# Redesigning an antibody against a GIY-YIG domain

The target is a GIY-YIG catalytic domain-containing protein, from a family known for cutting DNA.

Target sequence: MTINELTPKPTVKLQFKLVSFKTVPQENGCYILTTFDNTILYIGLATNLNKRFKQHLDNPEKTNPTSEGKAIWFYFTTFDPRNLQKLERTWLNQFSDKHGRLPILNKVNSPIG

Starting antibody Fv: VH: QVQLQESGPGLVKPSETLSLTCTVSGFSVDDYSLHWVRQAPGKGLEWLGVIYSEGETRYNTPFTSRLTISVDTSKNQFSLKLSSVTAADTAVYYCARQFLRAFDHWGQGTLVTVSS VL: EIVLTQSPDFQSVTPKEKVTITCRASQSVESYLHWYQQKPDQSPKLLIKHATELVSGIPSRFSGSGSGTDFTLTINSLEAEDAATYYCQQSNRYPYTFGQGTKLEIK

Folding the sequences together gives this model.
């Protein structure tokens, strides 16, 4: 499943690299990590997109290659904080309806570790 | 102004649990991944594990059955518990903050001696 | 697990001379290789991050180079205060690992 198949689509695209971290806003939103060709690897929400971006960059398990590719793009949209979970669930459900699973970097059951 | 400081007992008996707390200031524990690193006397540095703000952890392989790292956001602290200690666990224990993959700030370290 | 091997283990150097310390990774760590200085009874101090980036407040006599598996820390015109143990560290994958250290003494 690719980013172009999501409804609604995220509004901003950035490189998932150290150089982008100052460009990511300190705002509420939902975001997606994709490969270069826009295959979805991770879907999430954040009360602070900038903090979450840095946390993912600091986690080698989010930056290292997977069997489906490596995270290259950070797509996001700022969104009403009261509805972050609804948007995230909408995207996760669209992915799950097509693939019968979560994205490869999302965990099936509660927090990793 | 960023500061980390380790605290806890300096002496622990064999087979008991080593328990340490890192108190941070100048930043929130939920803004960074937070790590424990130790150094046996006269030896090199050994990475123990990490905790993320959501409570996700990763532990170095030898410690997966004995190590617990936890965070208390209300106190701006994170903690280490290492069970079933032996003399091999005698070391200086450091807490460290990761920023953009590097440990940019370290605590002063606290020596923990495991002895009868 | 990625093993980092530093060379030399120990070096005694005259002030004002150039010092080169190497770190070799058993597999690629890309640019996720960092250098720390540790003086006796002190915590480690970050000198170089991401292989080549000098940390703010660190003297310009320190520099780093390399990528992938072969990395170098260089100290130009060594000063007495640079007597310390130097460690490389990789953060490319868990578990994070450190080199065994290089102890640097001043003649």

The site centers on a charged, largely helical stretch from K51 to N64, flanked by L18, F21 and the N109–I112 loop. Target residues have no prefix, while H: and L: mark the antibody's heavy and light chains, each numbered sequentially.

All structures and outcomes here are computed rather than measured. Each design adds replacements to the current lead, initially the starting antibody, and is compared with it.

## Design 1: H:T57->F + H:R58->E

In CDR-H2, H:T57 has no stable contact, while H:R58 touches I112 and forms a salt bridge with E61. What do an added ring and a reversed charge do?

Result: The pair is predicted to be neutral. H:F57 lies against N109, S110 and P111, possibly offsetting repulsion between H:E58 and E61.

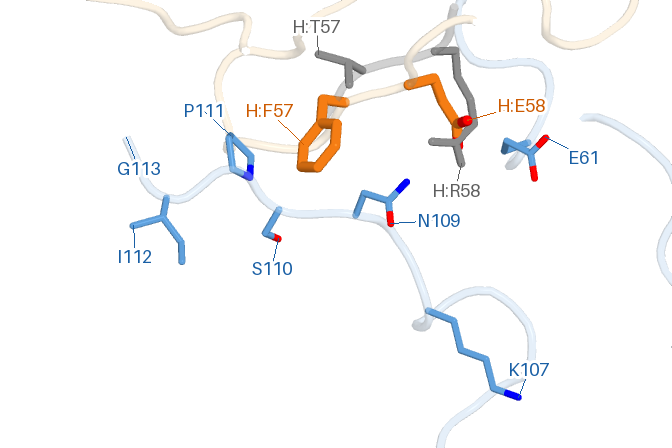
H:T57->F + H:R58->E near E61 and N109, with old side chains gray, new ones orange and target residues blue. Dashes in these pictures mark polar contacts in a single prediction; the text goes by what most predictions agree on, which may be fewer bonds.

## Design 2: H:T57->N + H:R58->K

What if the same positions stay polar, with a positive charge still facing E61?

Result: Computed binding holds steady. H:N57 finds no partner, and H:K58 loses I112 but keeps the salt bridge, so lysine seems an adequate substitute.

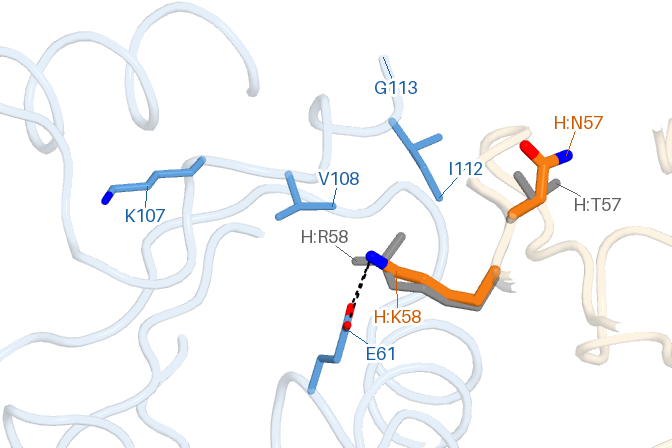
H:T57->N + H:R58->K near E61 and I112.

## Design 3: H:T57->Y + H:R101->Y + L:Y96->D

H:R101 in CDR-H3 hydrogen-bonds to L57, D58 and T63, and shares P60 with L:Y96 in CDR-L3. What comes of replacing both, along with H:T57?

Result: Predicted affinity falls. H:Y101 keeps only the backbone bond to D58, and L:D96 leaves P60. These losses probably outweigh additions such as H:Y57's backbone bond to N109.

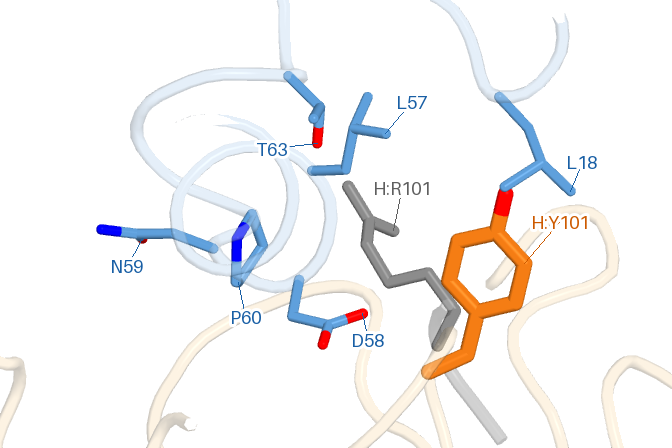
H:R101->Y near L57, D58, P60 and T63.

## Design 4: H:S33->K + H:G55->W + H:E56->W

H:S33 in CDR-H1 grazes D58. In CDR-H2, H:G55 is unengaged and H:E56 sits near the like-charged E61. How do larger side chains fare?

Result: The design ranks far lower. Crowding is plausible, but the complex cannot be modelled reliably enough to tell.

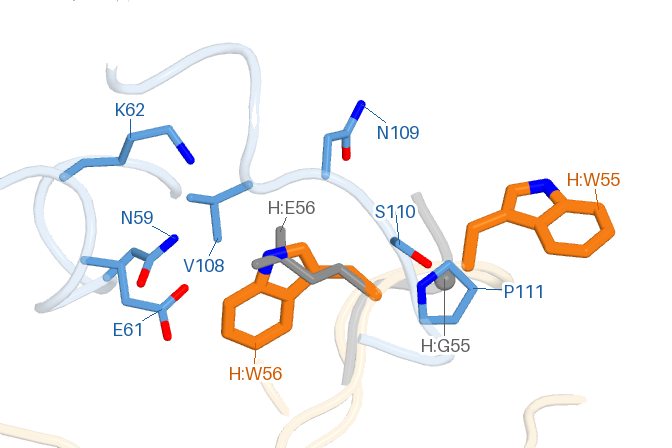
H:G55->W + H:E56->W near E61, K62 and N109.

## Design 5: H:Y52->K + H:T57->L + L:Y94->R

H:Y52 in CDR-H2 hydrogen-bonds to N59, and L:Y94 in CDR-L3 rests on P60 and E61. Do positive charges suit these spots, with leucine at H:T57?

Result: Computed binding goes down. H:K52 trades N59 for a salt bridge with E61, L:R94 retains only P60, and H:L57 stays unengaged. The new bridge apparently cannot repay the lost contacts.

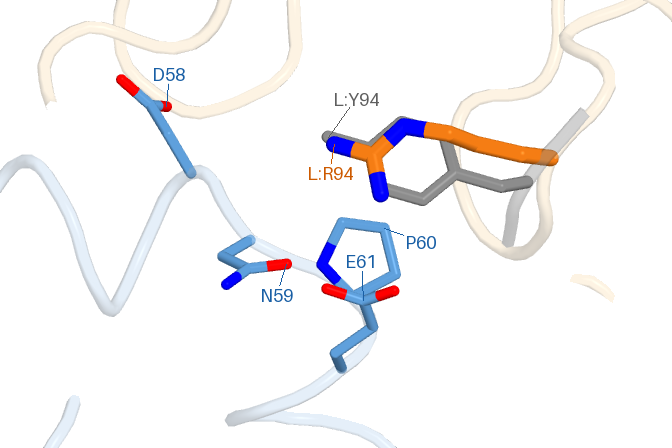
L:Y94->R near P60 and E61.

## Design 6: H:R101->N + L:S91->T

H:R101 reaches from L57 to T63, while L:S91 in CDR-L3 brushes P60. Can asparagine and threonine fill their places?

Result: Predicted affinity falls sharply. No dependable structure emerges, though asparagine may be too short to do the arginine's job.

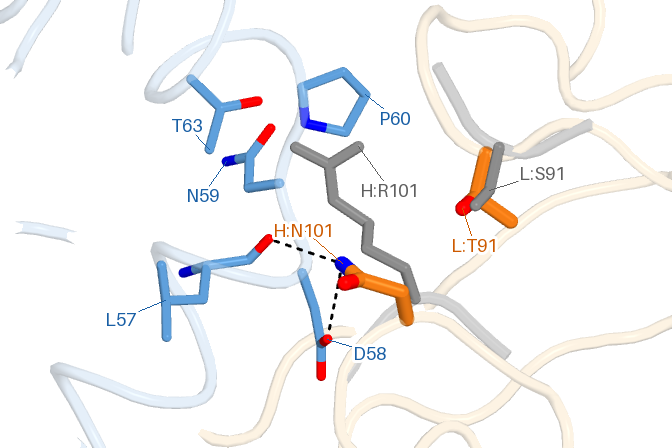
H:R101->N + L:S91->T near D58, P60 and T63.

## Design 7: H:E56->N + H:Q98->E

H:E56 lies near E61, and H:Q98 in CDR-H3 hydrogen-bonds to the D58 backbone. What if the negative charge moves from one position to the other?

Result: The design is predicted to bind worse. H:N56 only skims N109 and S110, while H:E98 puts an acid against D58, a likely source of repulsion.

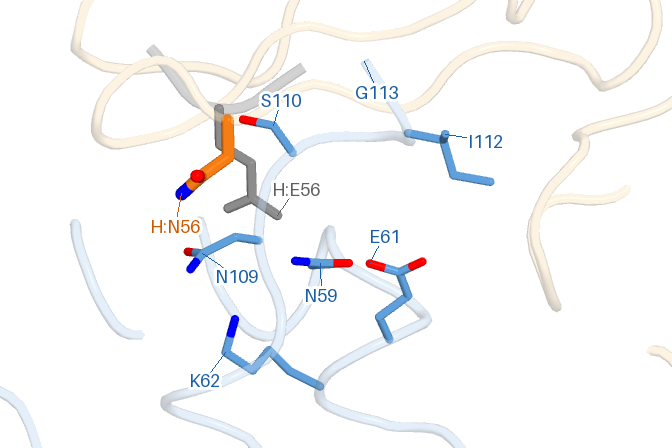
H:E56->N near E61, N109 and S110.

## Design 8: H:E56->T + H:R58->S

Both charged residues face E61. What happens when they become small and neutral?

Result: The ranking is about the same. H:T56 has no lasting contact and H:S58 hardly reaches E61, so losing a repulsion may balance losing a salt bridge.

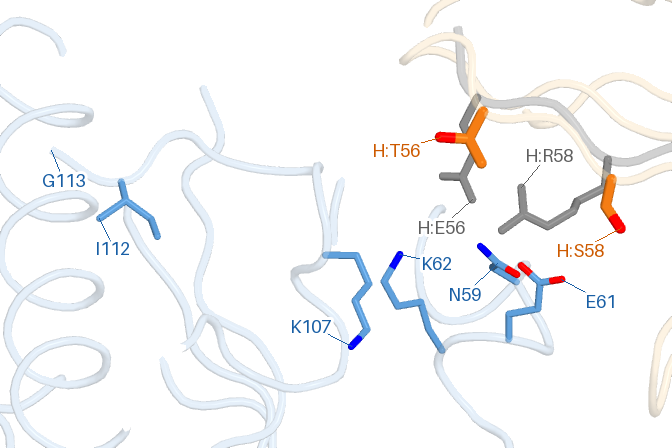
H:E56->T + H:R58->S near E61 and I112.

## Design 9: H:S53->E + H:E56->S + H:F99->E

H:S53 in CDR-H2 hydrogen-bonds to Q55, H:E56 neighbors E61, and H:F99 in CDR-H3 leans on F21. Does redistributing the acids matter?

Result: Predicted affinity rises, making this the current lead. H:E99 forms a salt bridge with K54, H:E53 rests against Q55, and H:S56 removes a like charge beside E61. Better charge matching is likely, though no replacement is isolated.

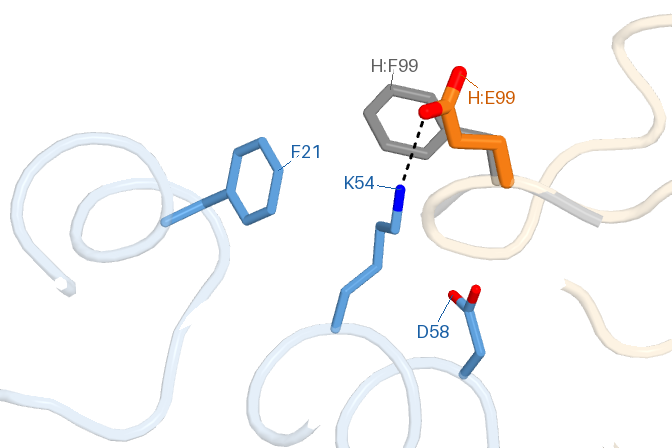
H:F99->E near F21, K54 and D58.

## Design 10: H:E99->G + H:L100->I

In CDR-H3, H:E99 pairs with K54, while H:L100 touches L18, F21 and K54. How do glycine and isoleucine compare?

Result: The pair is predicted to be deleterious. H:G99 cannot form the salt bridge and H:I100 misses F21; either loss could contribute.

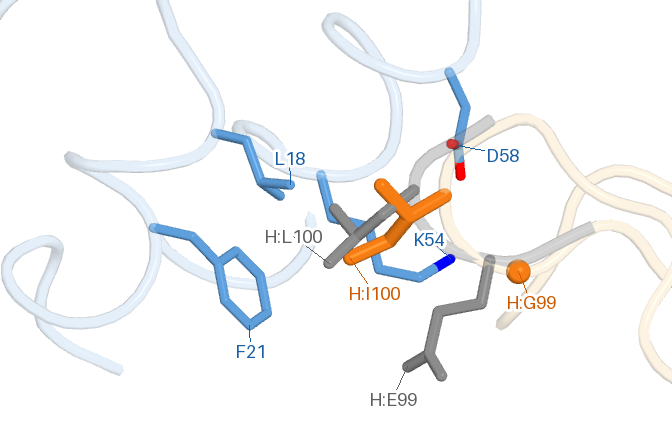
H:E99->G + H:L100->I near L18, F21 and K54.

## Design 11: H:R101->Y + L:H50->I

H:R101 bonds to L57, D58 and T63, and L:H50 in CDR-L2 touches L18. Does this patch take more hydrophobic residues?

Result: Computed binding goes down steeply. H:Y101 lies against L18 and L57, while L:I50 disengages. The new packing seems a poor exchange for arginine's side-chain hydrogen bonds.

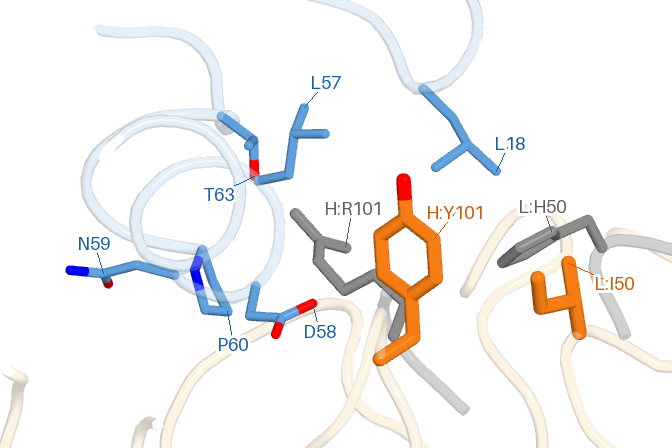
H:R101->Y + L:H50->I near L18, L57 and T63.

## Design 12: H:E53->D + H:Q98->T

H:E53 meets Q55, and H:Q98 bonds to the D58 backbone. What does shortening both do?

Result: Predicted affinity is essentially unchanged. H:D53 nearly loses Q55, but H:T98 and H:S33 hydrogen-bond to D58, perhaps compensating. Design 9 remains the current lead.

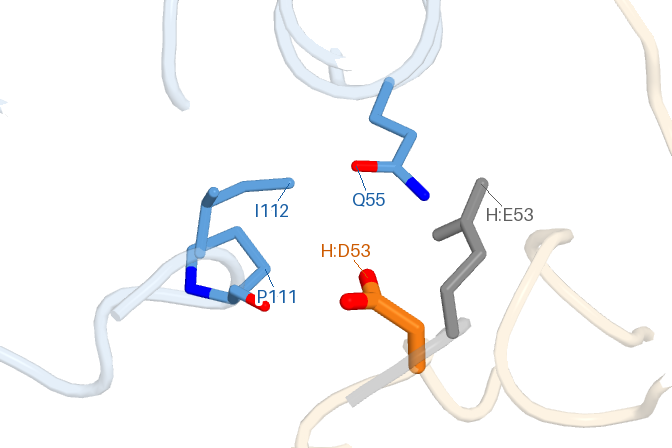
H:E53->D near Q55.

## Design 13: H:R58->S + H:Q98->R

H:R58 pairs with E61, and H:Q98 sits against D58. What if the arginine moves from CDR-H2 to CDR-H3?

Result: The design ranks much lower. H:S58 hydrogen-bonds to E61, H:R98 keeps the D58 contacts, and L:Y96 loses P60, which hardly explains so large a drop. Since design 8 tolerates H:S58, the bulkier H:R98 is the likelier cause.

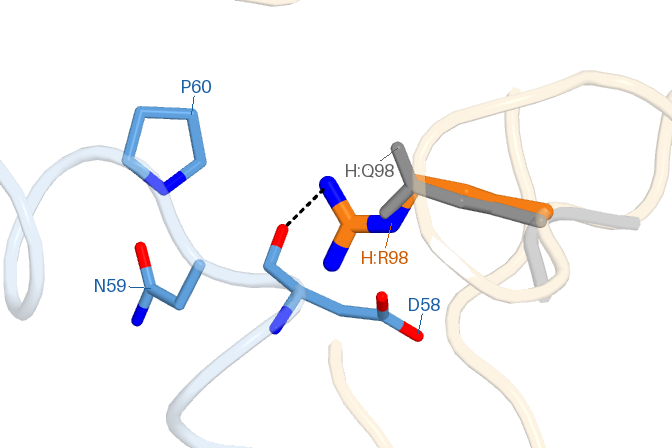
H:Q98->R near D58, N59 and P60.

## Design 14: H:L100->F + L:Y94->L

H:L100 contacts L18, F21 and K54, while L:Y94 covers P60 and E61. What follows when one gains a ring and the other loses one?

Result: Computed binding goes up, and this becomes the current lead. Both positions keep their partners, suggesting a better fit at one or both.

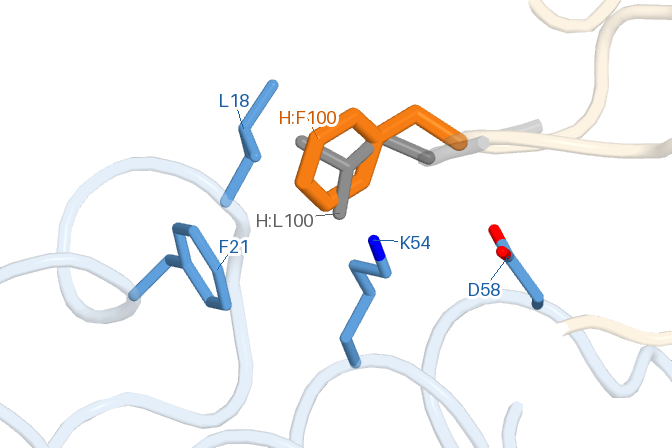
H:L100->F near L18, F21 and K54.

## Design 15: H:S33->N + H:Y52->G

H:S33 now has no stable contact, while H:Y52 lies against N59 and hydrogen-bonds to it. What if the serine grows and the tyrosine side chain goes?

Result: The design is predicted to bind better and takes over as the current lead. H:N33 hydrogen-bonds to Q55's backbone and side chain, and H:E53 shifts onto R52 and H56. Glycine may make room for this arrangement.

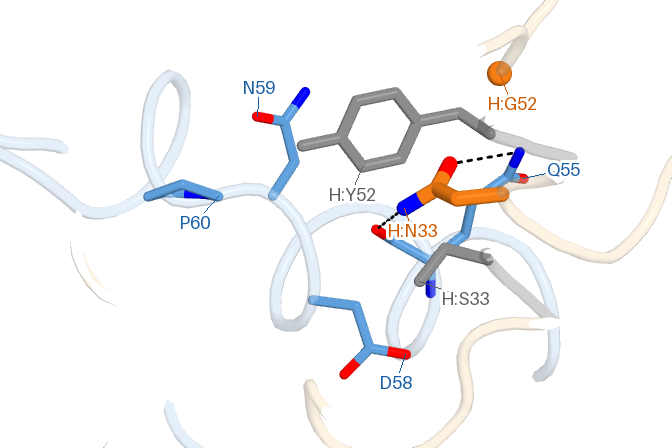
H:S33->N + H:Y52->G near Q55 and N59.

## Design 16: H:G52->S + H:E99->K

H:G52 brushes Q55, and H:E99 pairs with K54. How does the interface respond to a serine and a charge reversal?

Result: Predicted affinity falls a long way. The antibody shifts, losing the K54 bridge and H:N33's bond to the Q55 backbone. Repulsion between H:K99 and K54 is plausible, though H:S52 may contribute.

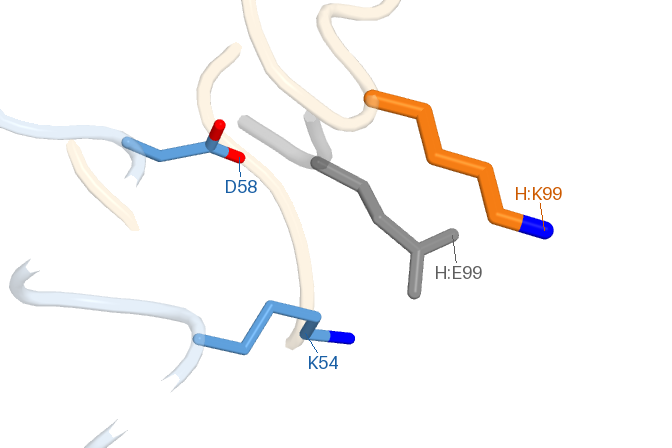
H:E99->K near K54 and D58.

## Design 17: H:R58->S + H:F100->L + H:R101->F

H:R58 now engages E61, S110 and I112, H:F100 touches L18 and K54, and H:R101 bonds to L57, D58 and T63. What happens with leucine restored and both arginines replaced?

Result: The combination is predicted to be strongly deleterious. The antibody repositions, H:S58 lets go of E61, and H:L100 adds F21. H:F101 meets L18 and L57 without side-chain hydrogen bonds, probably a major cost.

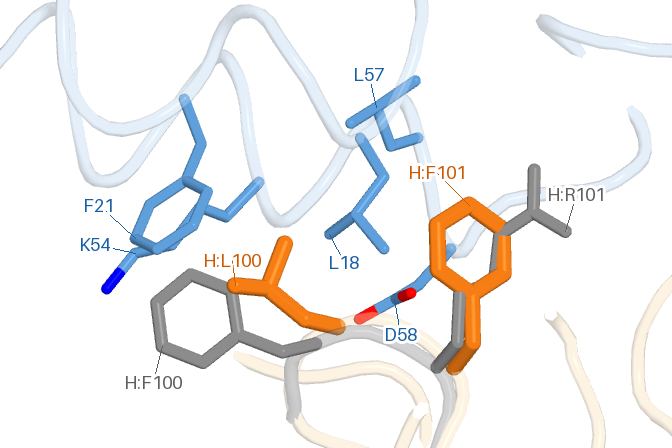
H:F100->L + H:R101->F near L18, L57 and D58, with the old binder overlaid on the new pose.

## Design 18: H:E53->P + H:R101->G

H:E53 touches R52 and H56 and pairs with K62, while H:R101 lies across D58 and P60. What do rigid proline and flexible glycine bring?

Result: The design is predicted to bind far worse. Its placement is too uncertain to interpret, though lost side chains or altered loop shapes could be responsible.

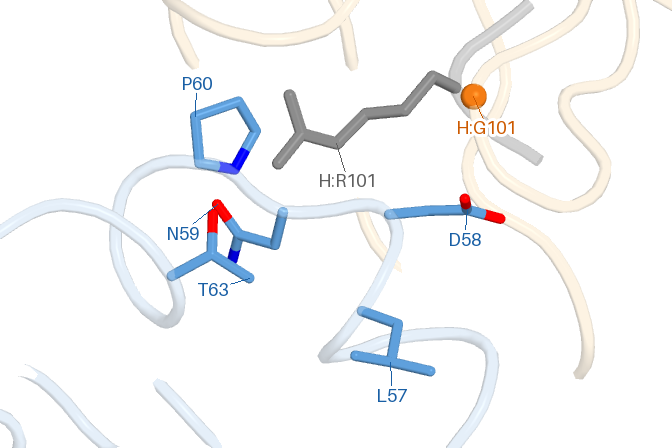
H:R101->G near L57, D58, P60 and T63.

## The final design

Design 15 is the best overall and ranks far higher than the start. It carries H:S33->N + H:Y52->G + H:S53->E + H:E56->S + H:F99->E + H:L100->F + L:Y94->L, and its interface is confidently predicted.

Final sequence: VH: QVQLQESGPGLVKPSETLSLTCTVSGFSVDDYNLHWVRQAPGKGLEWLGVIGEEGSTRYNTPFTSRLTISVDTSKNQFSLKLSSVTAADTAVYYCARQEFRAFDHWGQGTLVTVSS VL: EIVLTQSPDFQSVTPKEKVTITCRASQSVESYLHWYQQKPDQSPKLLIKHATELVSGIPSRFSGSGSGTDFTLTINSLEAEDAATYYCQQSNRLPYTFGQGTKLEIK

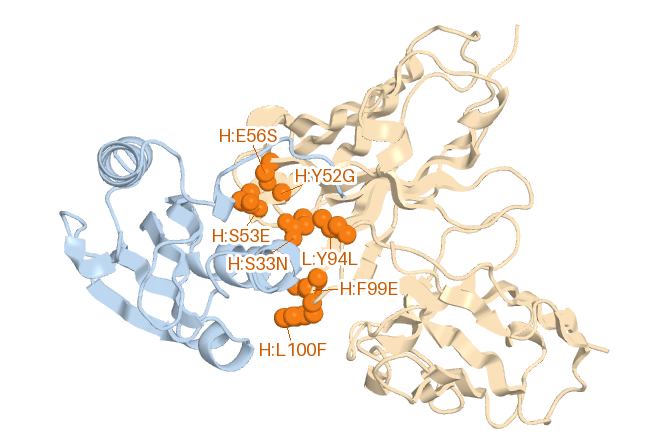
The final complex, with the target pale blue, the antibody pale orange and the replaced side chains as orange spheres.

## What this target wants

The predictions favor a CDR-H3 built around D58. H:R101 supplies hydrogen bonds to L57, D58 and T63, and every design replacing it ranks lower, although none changes it alone. Beside it, the preferred residues are hydrophobic H:F100 against L18, acidic H:E99 opposite K54, and an uncharged polar side chain, H:Q98 or H:T98, at D58.

Around that core, they favor H:N33 bonding to Q55 in combination with tiny H:G52, an acid at H:E53 near K62, small neutral H:S56, and hydrophobic L:L94 against E61 and I112. L:Y96 covers P60 with its ring. H:T57 and H:R58 appear more tolerant, at least in the starting antibody.

The predictions argue against either charge at H:Q98, losing or reversing the charge at H:E99, and adding bulky residues at H:S33, H:G55 and H:E56 together. Because every design combines replacements, these preferences are best supported as combinations.